User: The target is an ABM domain-containing protein from a Gammaproteobacteria bacterium: MSEKVIEMATIKLLPGKTEQDLLQASEKFQQDFVNGLKGFISRELVHVKDNEYADIVHWQSMEDAKAVLTQEMSSDACMGFFSLMEMDKENPEAGVTHFKSLALYEAGHS

The starting binder is a nanobody: EVQLVESGGGVVQPGGSLRLSCVASRIDFERYNFAWYRQTPGNQRDWLATILSNGRIGYADSVKGRFTVSRDNAKNTVYLQMNSLRPEDTALYYCRDFHDNYWGQGTLVTVSS

The predicted pose of the binder on its target:
Amino acid sequence: MSEKVIEMATIKLLPGKTEQDLLQASEKFQQDFVNGLKGFISRELVHVKDNEYADIVHWQSMEDAKAVLTQEMSSDACMGFFSLMEMDKENPEAGVTHFKSLALYEAGHS
Amino acid sequence: EVQLVESGGGVVQPGGSLRLSCVASRIDFERYNFAWYRQTPGNQRDWLATILSNGRIGYADSVKGRFTVSRDNAKNTVYLQMNSLRPEDTALYYCRDFHDNYWGQGTLVTVSS
């Protein structure tokens, strides 16, 4: 029915912030904000290199992924998570990419 | 240590305007996200507006269209312009930084005839 969407949000930690800080804020973000979002499927926070990370989120639809923007500014957990990372002043949408999910292959006995 | 100092509060008649300032020190101000809250006695602090380091802004429905948040990175200052003030806007107004989770001391706004 709806096309599933994968969101990848890149994260560059601010000076003085640690992976442990990120993990703690990520847990609050999940509990207090993400779990309540319509269409949320799954989320994985990954380490890329050095102080760079990525948040990979699966959504039921693009509409669900985009609806998040209307709720972010009033959420303490969302702001606590965002405040650990650098933001692009000239392109506020930089670092977030959405992909149409075509096929998912999971490990099994094959 | 981060310090946030609010100012600009005072007594004003209904329909009036005030501009609050929040001066931040000892931080890399340009990278910080800030918000304004207010508090009346016996209640929790109410979120009013957020301004991100990338310029994104959000407002609570109760103040949308009447309050404007802005920032001046050269002066390390966040502003809250409050127009069309009402008696229910009477409160202690706080700024907050989300990076180190510091709050200012607050500045009192009284709206009364």
């Amino acid at each position: 029915m709806s096309e599933k969407v994968i969101e990848m949000a890149t994260i560059k930690l601010l000076p003085g912030k640690t992976e442990q800080d990120l993990l703690q804020a990520s847990e609050k973000f999940q509990q207090d904000f993400v779990n309540g979002l319509k269409g949320f499927i799954s989320r994985e926070l990954v380490h890329v290199k050095d102080n760079e990370y990525a948040d990979i989120v699966h959504w039921q639809s693009m509409e669900d992924a985009k609806a998040v923007l209307t709720q972010e500014m009033s959420s303490d957990a969302c702001m606590g998570f965002f405040s650990l990372m650098e933001m692009d002043k000239e392109n506020p949408e930089a670092g977030v990419t959405h992909f149409k999910s075509l096929a998912l292959y999971e490990a099994g006995h094959s | 240590e981060v310090q946030l100092v609010e100012s600009g509060g005072g007594v004003v008649q209904p329909g009036g305007s005030l501009r609050l300032s929040c001066v931040a020190s000892r931080i890399d101000f340009e990278r910080y996200n800030f918000a304004w809250y207010r508090q009346t006695p016996g209640n929790q602090r109410d979120w009013l507006a957020t301004i991100l380091s990338n310029g994104r802004i959000g407002y609570a429905d109760s103040v949308k269209g009447r309050f404007t948040v802005s920032r001046d990175n050269a002066k390390n200052t966040v502003y809250l312009q409050m127009n069309s003030l009402r008696p229910e806007d009477t409160a202690l107004y706080y700024c907050r930084d989300f990076h180190d989770n510091y709050w200012g001391q607050g500045t009192l706004v009284t709206v009364s005839s």

Where do they meet?

Expert: On a helical stretch of the target and its neighbouring loops. Target M73, M79 and M87 offer a hydrophobic surface, while target E72 and D76 pair with binder R56 and R96. Numbering runs sequentially along each chain, without an antibody scheme. All structures and outcomes here are computed, with no experimental check.

User: Is the variant with N to D at position 54 and F to W at position 98 a downgrade from the start?

Expert: Yes, a large predicted downgrade, with no reliable placement on the target. Binder N54 originally lies against target M87 and P92, and binder F98 against target M79. Either the new charge or the larger ring could be responsible.

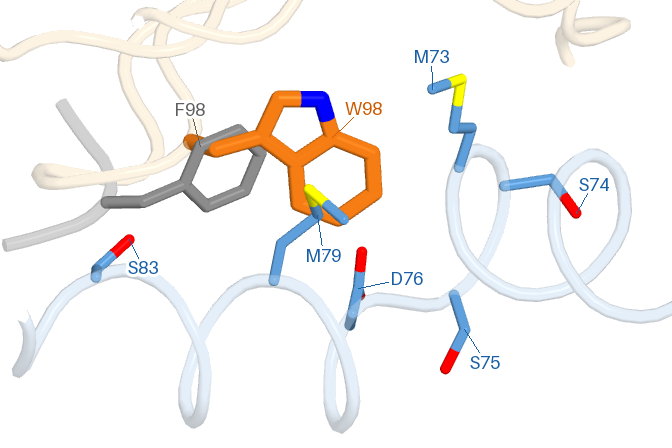
F to W at position 98 near target D76, M79 and S83, with the old side chain gray, the new one orange and target residues blue. These views use one predicted model apiece and draw its polar contacts as dashes; the discussion ignores those that don't recur across predictions.

User: I'm tempted to drop E to K at position 30. Would I miss a better binder?

Expert: No, predicted binding is about the same. Binder E30 forms a salt bridge with target K89, while the lysine finds no lasting partner, so that bridge seems dispensable. The starting sequence remains the working design.

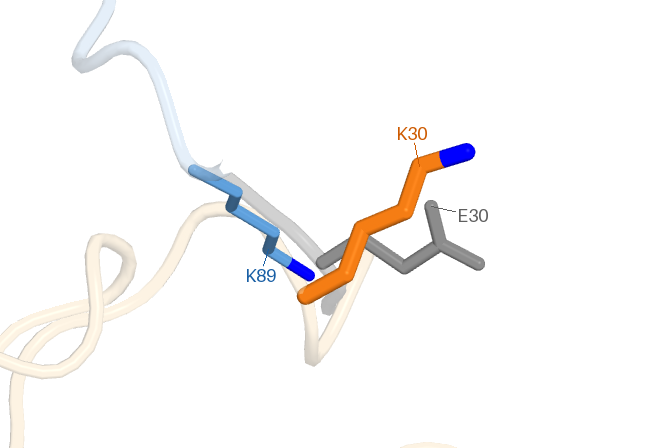
E to K at position 30, beside target K89.

User: Does binding survive S to D at position 53 plus R to Y at position 96?

Expert: No, it weakens sharply in the prediction, leaving the complex uncertain. Binder S53 only grazes target M87 and K89, but tyrosine cannot reproduce the salt bridge from binder R96 to target D76. That is a plausible cause, though neither mutation is isolated.

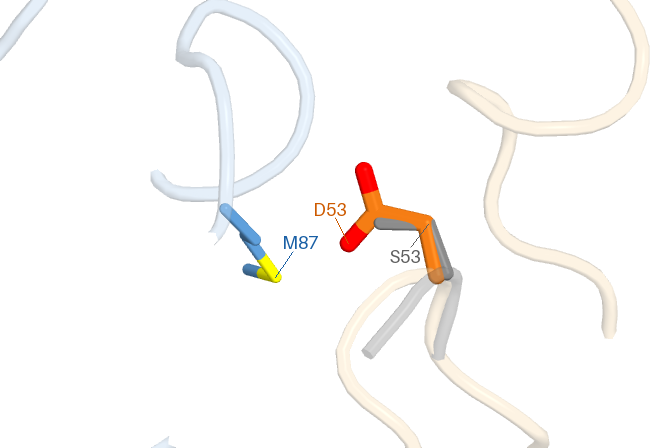
S to D at position 53 near target M87, with the variant laid onto the earlier design's pose.

User: Does H to S at position 99 tighten or loosen the modelled complex?

Expert: It tightens it, and this becomes the working design. Serine keeps histidine's hydrogen bond to the target S83 backbone, and its own backbone bonds to target K17. Binder R31, Y32 and N33 gain contact with target P15, L14 and M87 respectively, though binder N54 leaves target P92. The smaller residue may let CDR1 settle closer.

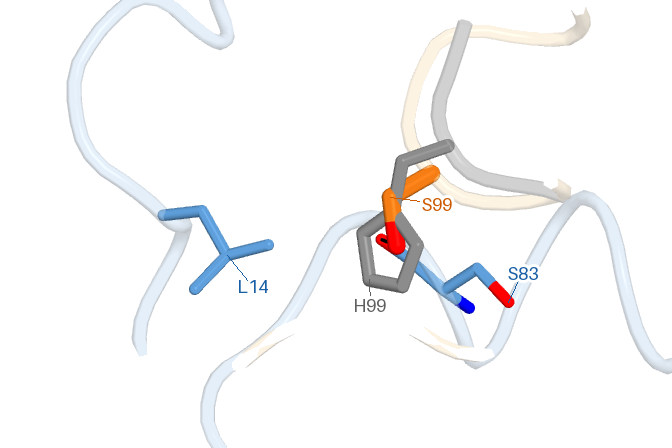
H to S at position 99, with target L14 and S83.

User: Should N to I at position 33 count as a downgrade?

Expert: Yes, a predicted downgrade. Binder N33 hydrogen-bonds to target S83 and touches M87. Isoleucine rests against target F82 and S83 but cannot make that bond, and binder S99 also loses its bond to the S83 backbone. Here the new nonpolar contact apparently fails to repay those losses.

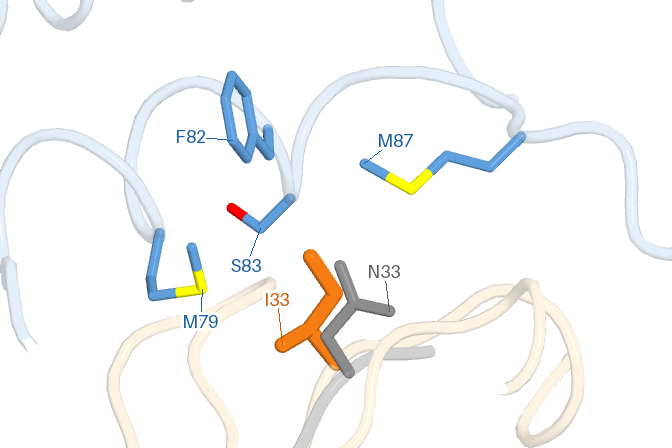
N to I at position 33, among target M79, F82, S83 and M87.

User: Would skipping L to H at position 52 with F to I at position 98 mean missing a better binder?

Expert: No, predicted binding falls steeply, and no dependable pose emerges. Binder L52 contacts target M73 and M87, and binder F98 covers target M79. A polar ring among methionines or the loss of the aromatic cover could each be costly.

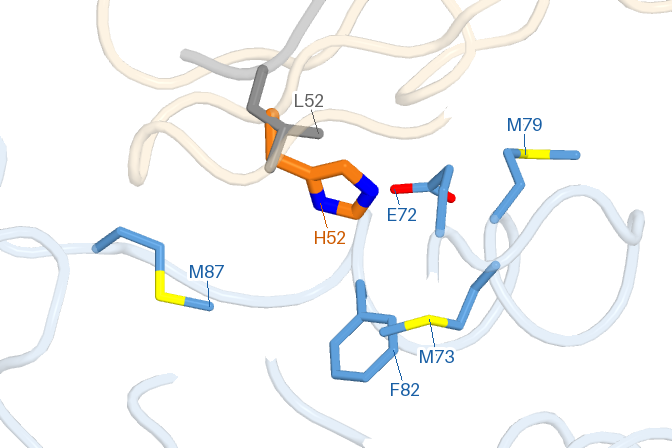
L to H at position 52, facing target M73, M79 and M87.

User: Does binding hold up with N to I at position 33, L to M at position 52 and S to N at position 99?

Expert: Yes, it is predicted to improve, making this the working design. Binder M52 keeps leucine's contacts with target M73 and M87 and adds M79 and F82. Binder I33 trades its hydrogen bond for contact with target M79, F82 and S83. Binder N99 lacks the K17 bond but holds the target S83 backbone, while binder R31 loses its salt bridge to target E86. Since I33 hurts alone, its value seems to depend on its neighbours, and no single mutation can take the credit.

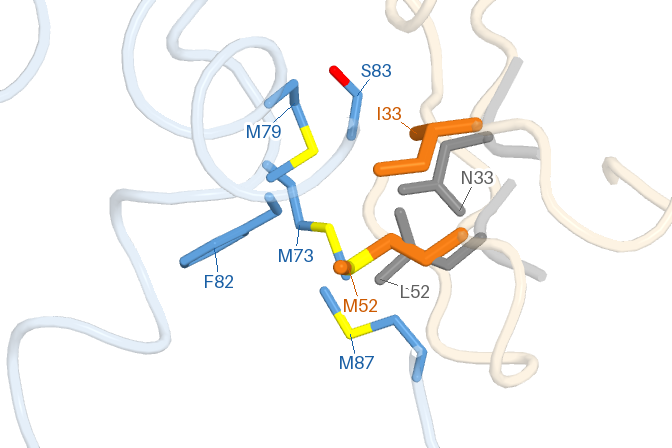
L to M at position 52 and N to I at position 33, with target M73, M79, F82 and M87.

User: What do R to P at position 56 and R to N at position 96 do to the modelled complex?

Expert: They loosen it greatly, leaving no trustworthy arrangement. Binder R56 pairs with target E72 and lies along M73 and P92, while binder R96 pairs with target D76. Both positive charges disappear, and proline may also distort CDR2.

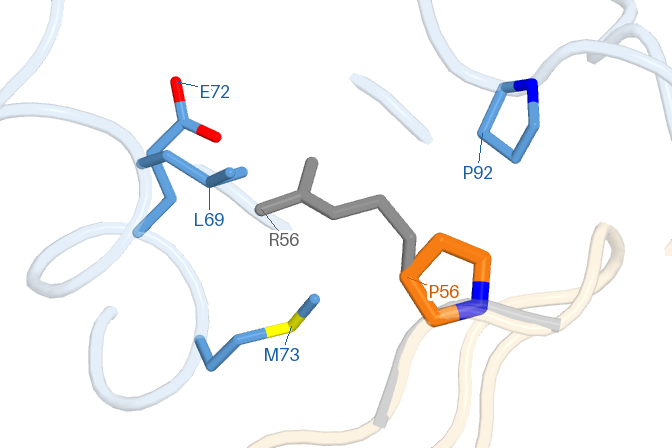
R to P at position 56, near target E72, M73 and P92.

User: Is R to T at position 31 with S to H at position 53 a step down?

Expert: No, a predicted step up, and the new working design. Binder T31 touches target L14, as arginine does. Where serine hardly reaches the target, binder H53 lies against M87 and hydrogen-bonds to the M85 backbone. That makes histidine the likelier contributor, although the mutations come together.

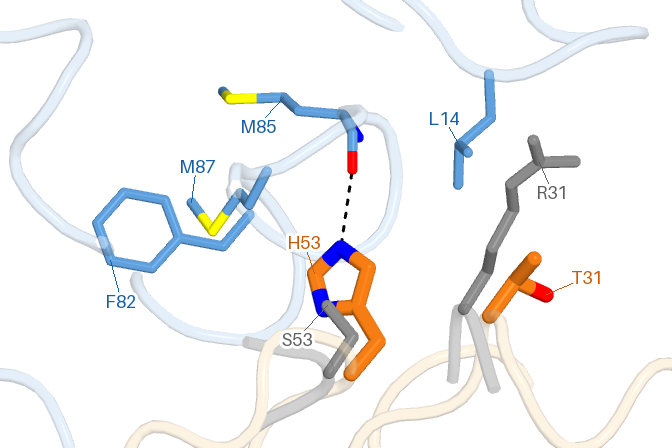
S to H at position 53 and R to T at position 31, with target L14, M85 and M87.

User: If I discard T to S at position 31 with N to D at position 54, do I lose a better binder?

Expert: No, predicted binding declines. Binder S31 still touches target L14. Binder D54 keeps asparagine's contact with target M87 but loses K89, and binder M52 and R56 lose contacts too, including the E72 salt bridge. A negative charge near target D88 may unsettle CDR2, though serine could contribute.

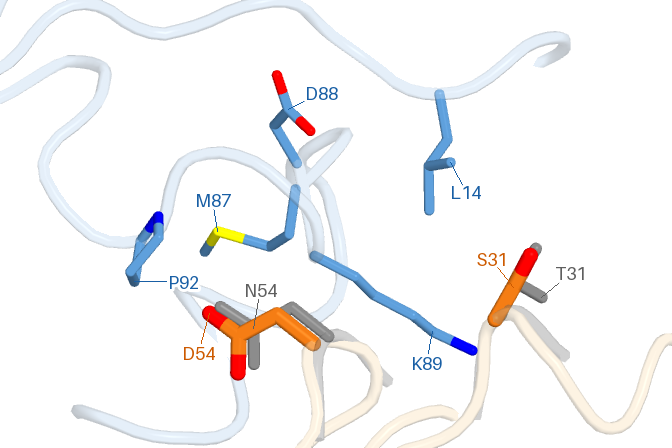
N to D at position 54 and T to S at position 31, with target L14, M87, D88 and K89.

User: Can binding withstand M to F at position 52, R to K at position 56 and R to D at position 96?

Expert: No, it is predicted to weaken severely, with no convincing docked position. A rigid ring replaces flexible binder M52 among the target methionines. Lysine may not match binder R56's hold on target E72 and the L69 backbone, and binder D96 would face the like charge of target D76. Their shares cannot be separated.

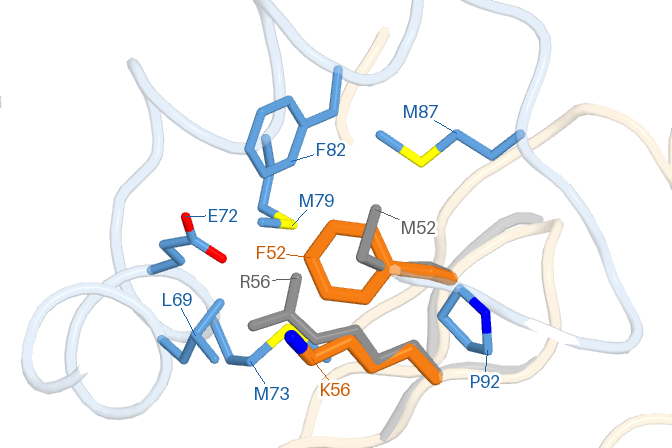
R to K at position 56 and M to F at position 52 near target E72, M73 and M79, with the variant laid onto the earlier design's pose.

User: Is the modelled complex tighter or looser with T to L at position 50 and R to K at position 96?

Expert: Looser. Binder L50 keeps threonine's contacts with target M73 and M79, but the hydrogen bonds from binder T50 and W47 to the M73 backbone vanish. Binder K96, although positive, fails to keep the D76 salt bridge. New bonds from binder Y37 to target D76 and binder F98 to target S83 apparently do not compensate.

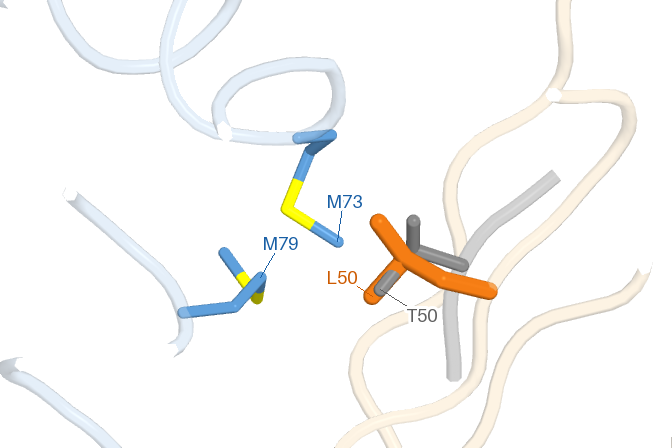
T to L at position 50, against target M73 and M79.

User: Is T to L at position 50 a downgrade on its own?

Expert: Yes, predicted binding is weaker even with binder R96 in place. The same bonds to the target M73 backbone disappear while the nonpolar contacts stay. This suggests that threonine's hydroxyl and small size matter more than extra hydrophobic bulk.

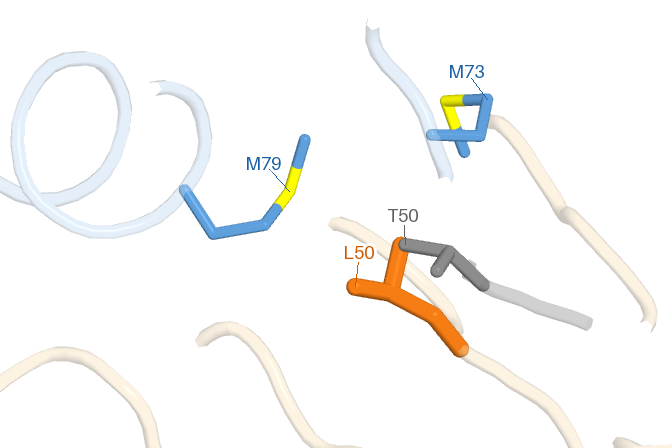
T to L at position 50 as a single mutation, with target M73 and M79.

User: Would I miss an improvement by leaving out R to N at position 56 with N to D at position 99?

Expert: No, predicted binding drops heavily. Binder N56 retains target P92 but loses arginine's contacts with L69, E72 and M73. Binder D99 touches target S83 as asparagine does. The losses point to position 56, though the added negative charge may also matter.

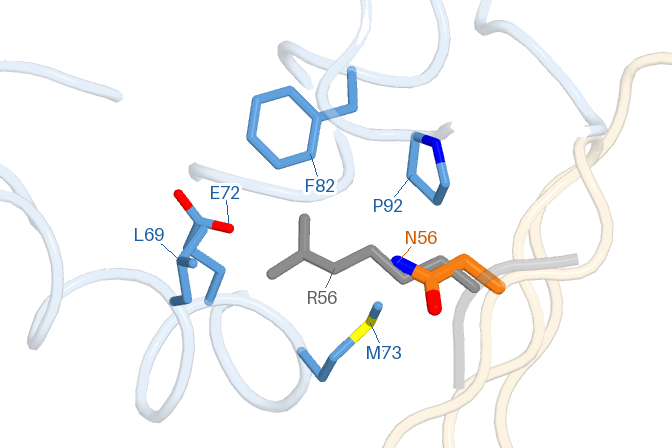
R to N at position 56, with target L69, E72, M73 and P92.

User: Does binding come through N to L at position 99 intact?

Expert: No, it weakens in the prediction. Leucine keeps asparagine's contact with target S83 and adds K17, so the contacts alone do not explain this. A hydrophobic side chain may simply suit these polar neighbours poorly.

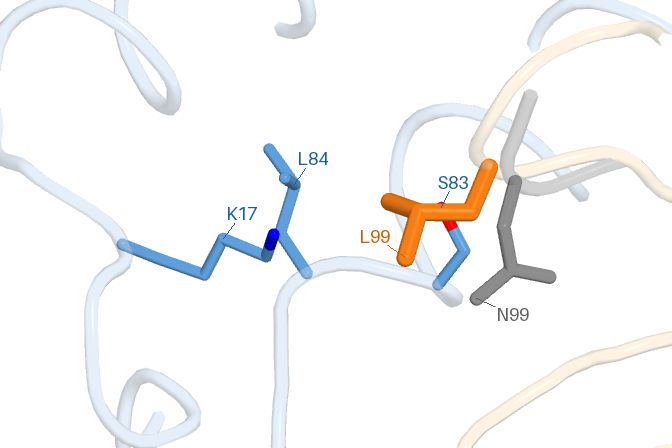
N to L at position 99, beside target K17 and S83.

User: Does H to F at position 53 tighten or loosen the computed complex?

Expert: It loosens it greatly. Phenylalanine still lies against target M87 but lacks the ring nitrogen needed to hydrogen-bond to the M85 backbone. Placing a nonpolar ring against that backbone may add to the cost.

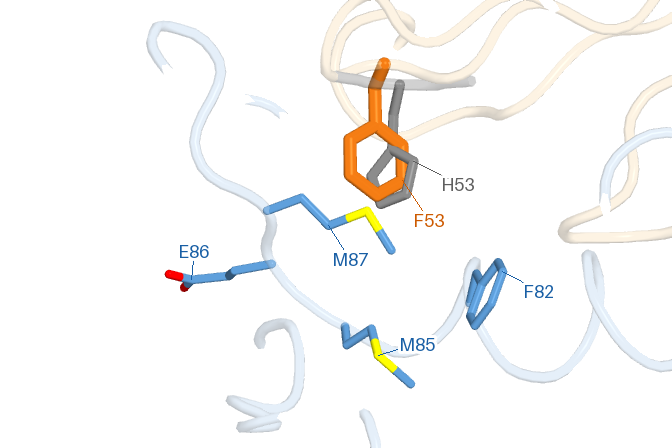
H to F at position 53, with target M85 and M87.

User: Which design comes out best, and what does this target want?

Expert: The working design carrying T31, I33, M52, H53 and N99, predicted to bind far better than the start: EVQLVESGGGVVQPGGSLRLSCVASRIDFETYIFAWYRQTPGNQRDWLATIMHNGRIGYADSVKGRFTVSRDNAKNTVYLQMNSLRPEDTALYYCRDFNDNYWGQGTLVTVSS

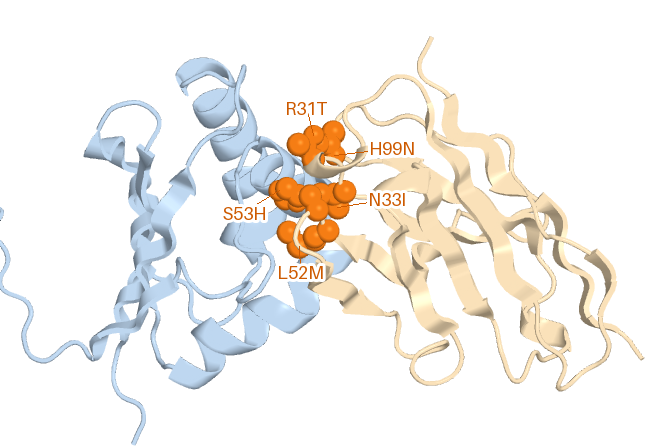
The whole final complex, with the target pale blue, the binder pale orange and side chains that differ from the start as orange spheres.

The predictions favor hydrophobic cover over target M73, M79, F82 and M87, supplied by binder M52, I33 and F98, with I33 succeeding only alongside other mutations. Around that patch they favor side chains that hydrogen-bond to the target backbone: binder T50 and W47 to M73, and binder H53 to M85. Binder position 99 does best with a small polar residue beside target S83.

They also favor arginines at binder positions 56 and 96, facing target E72 and D76. Every variant replacing either fares worse, though each carries other mutations. The charge at binder position 30 seems to matter little. Avoid purely hydrophobic replacements at positions 50, 53 and 99, and be wary of aspartate at 53, 54, 96 or 99, which appears only in combinations predicted to bind more weakly.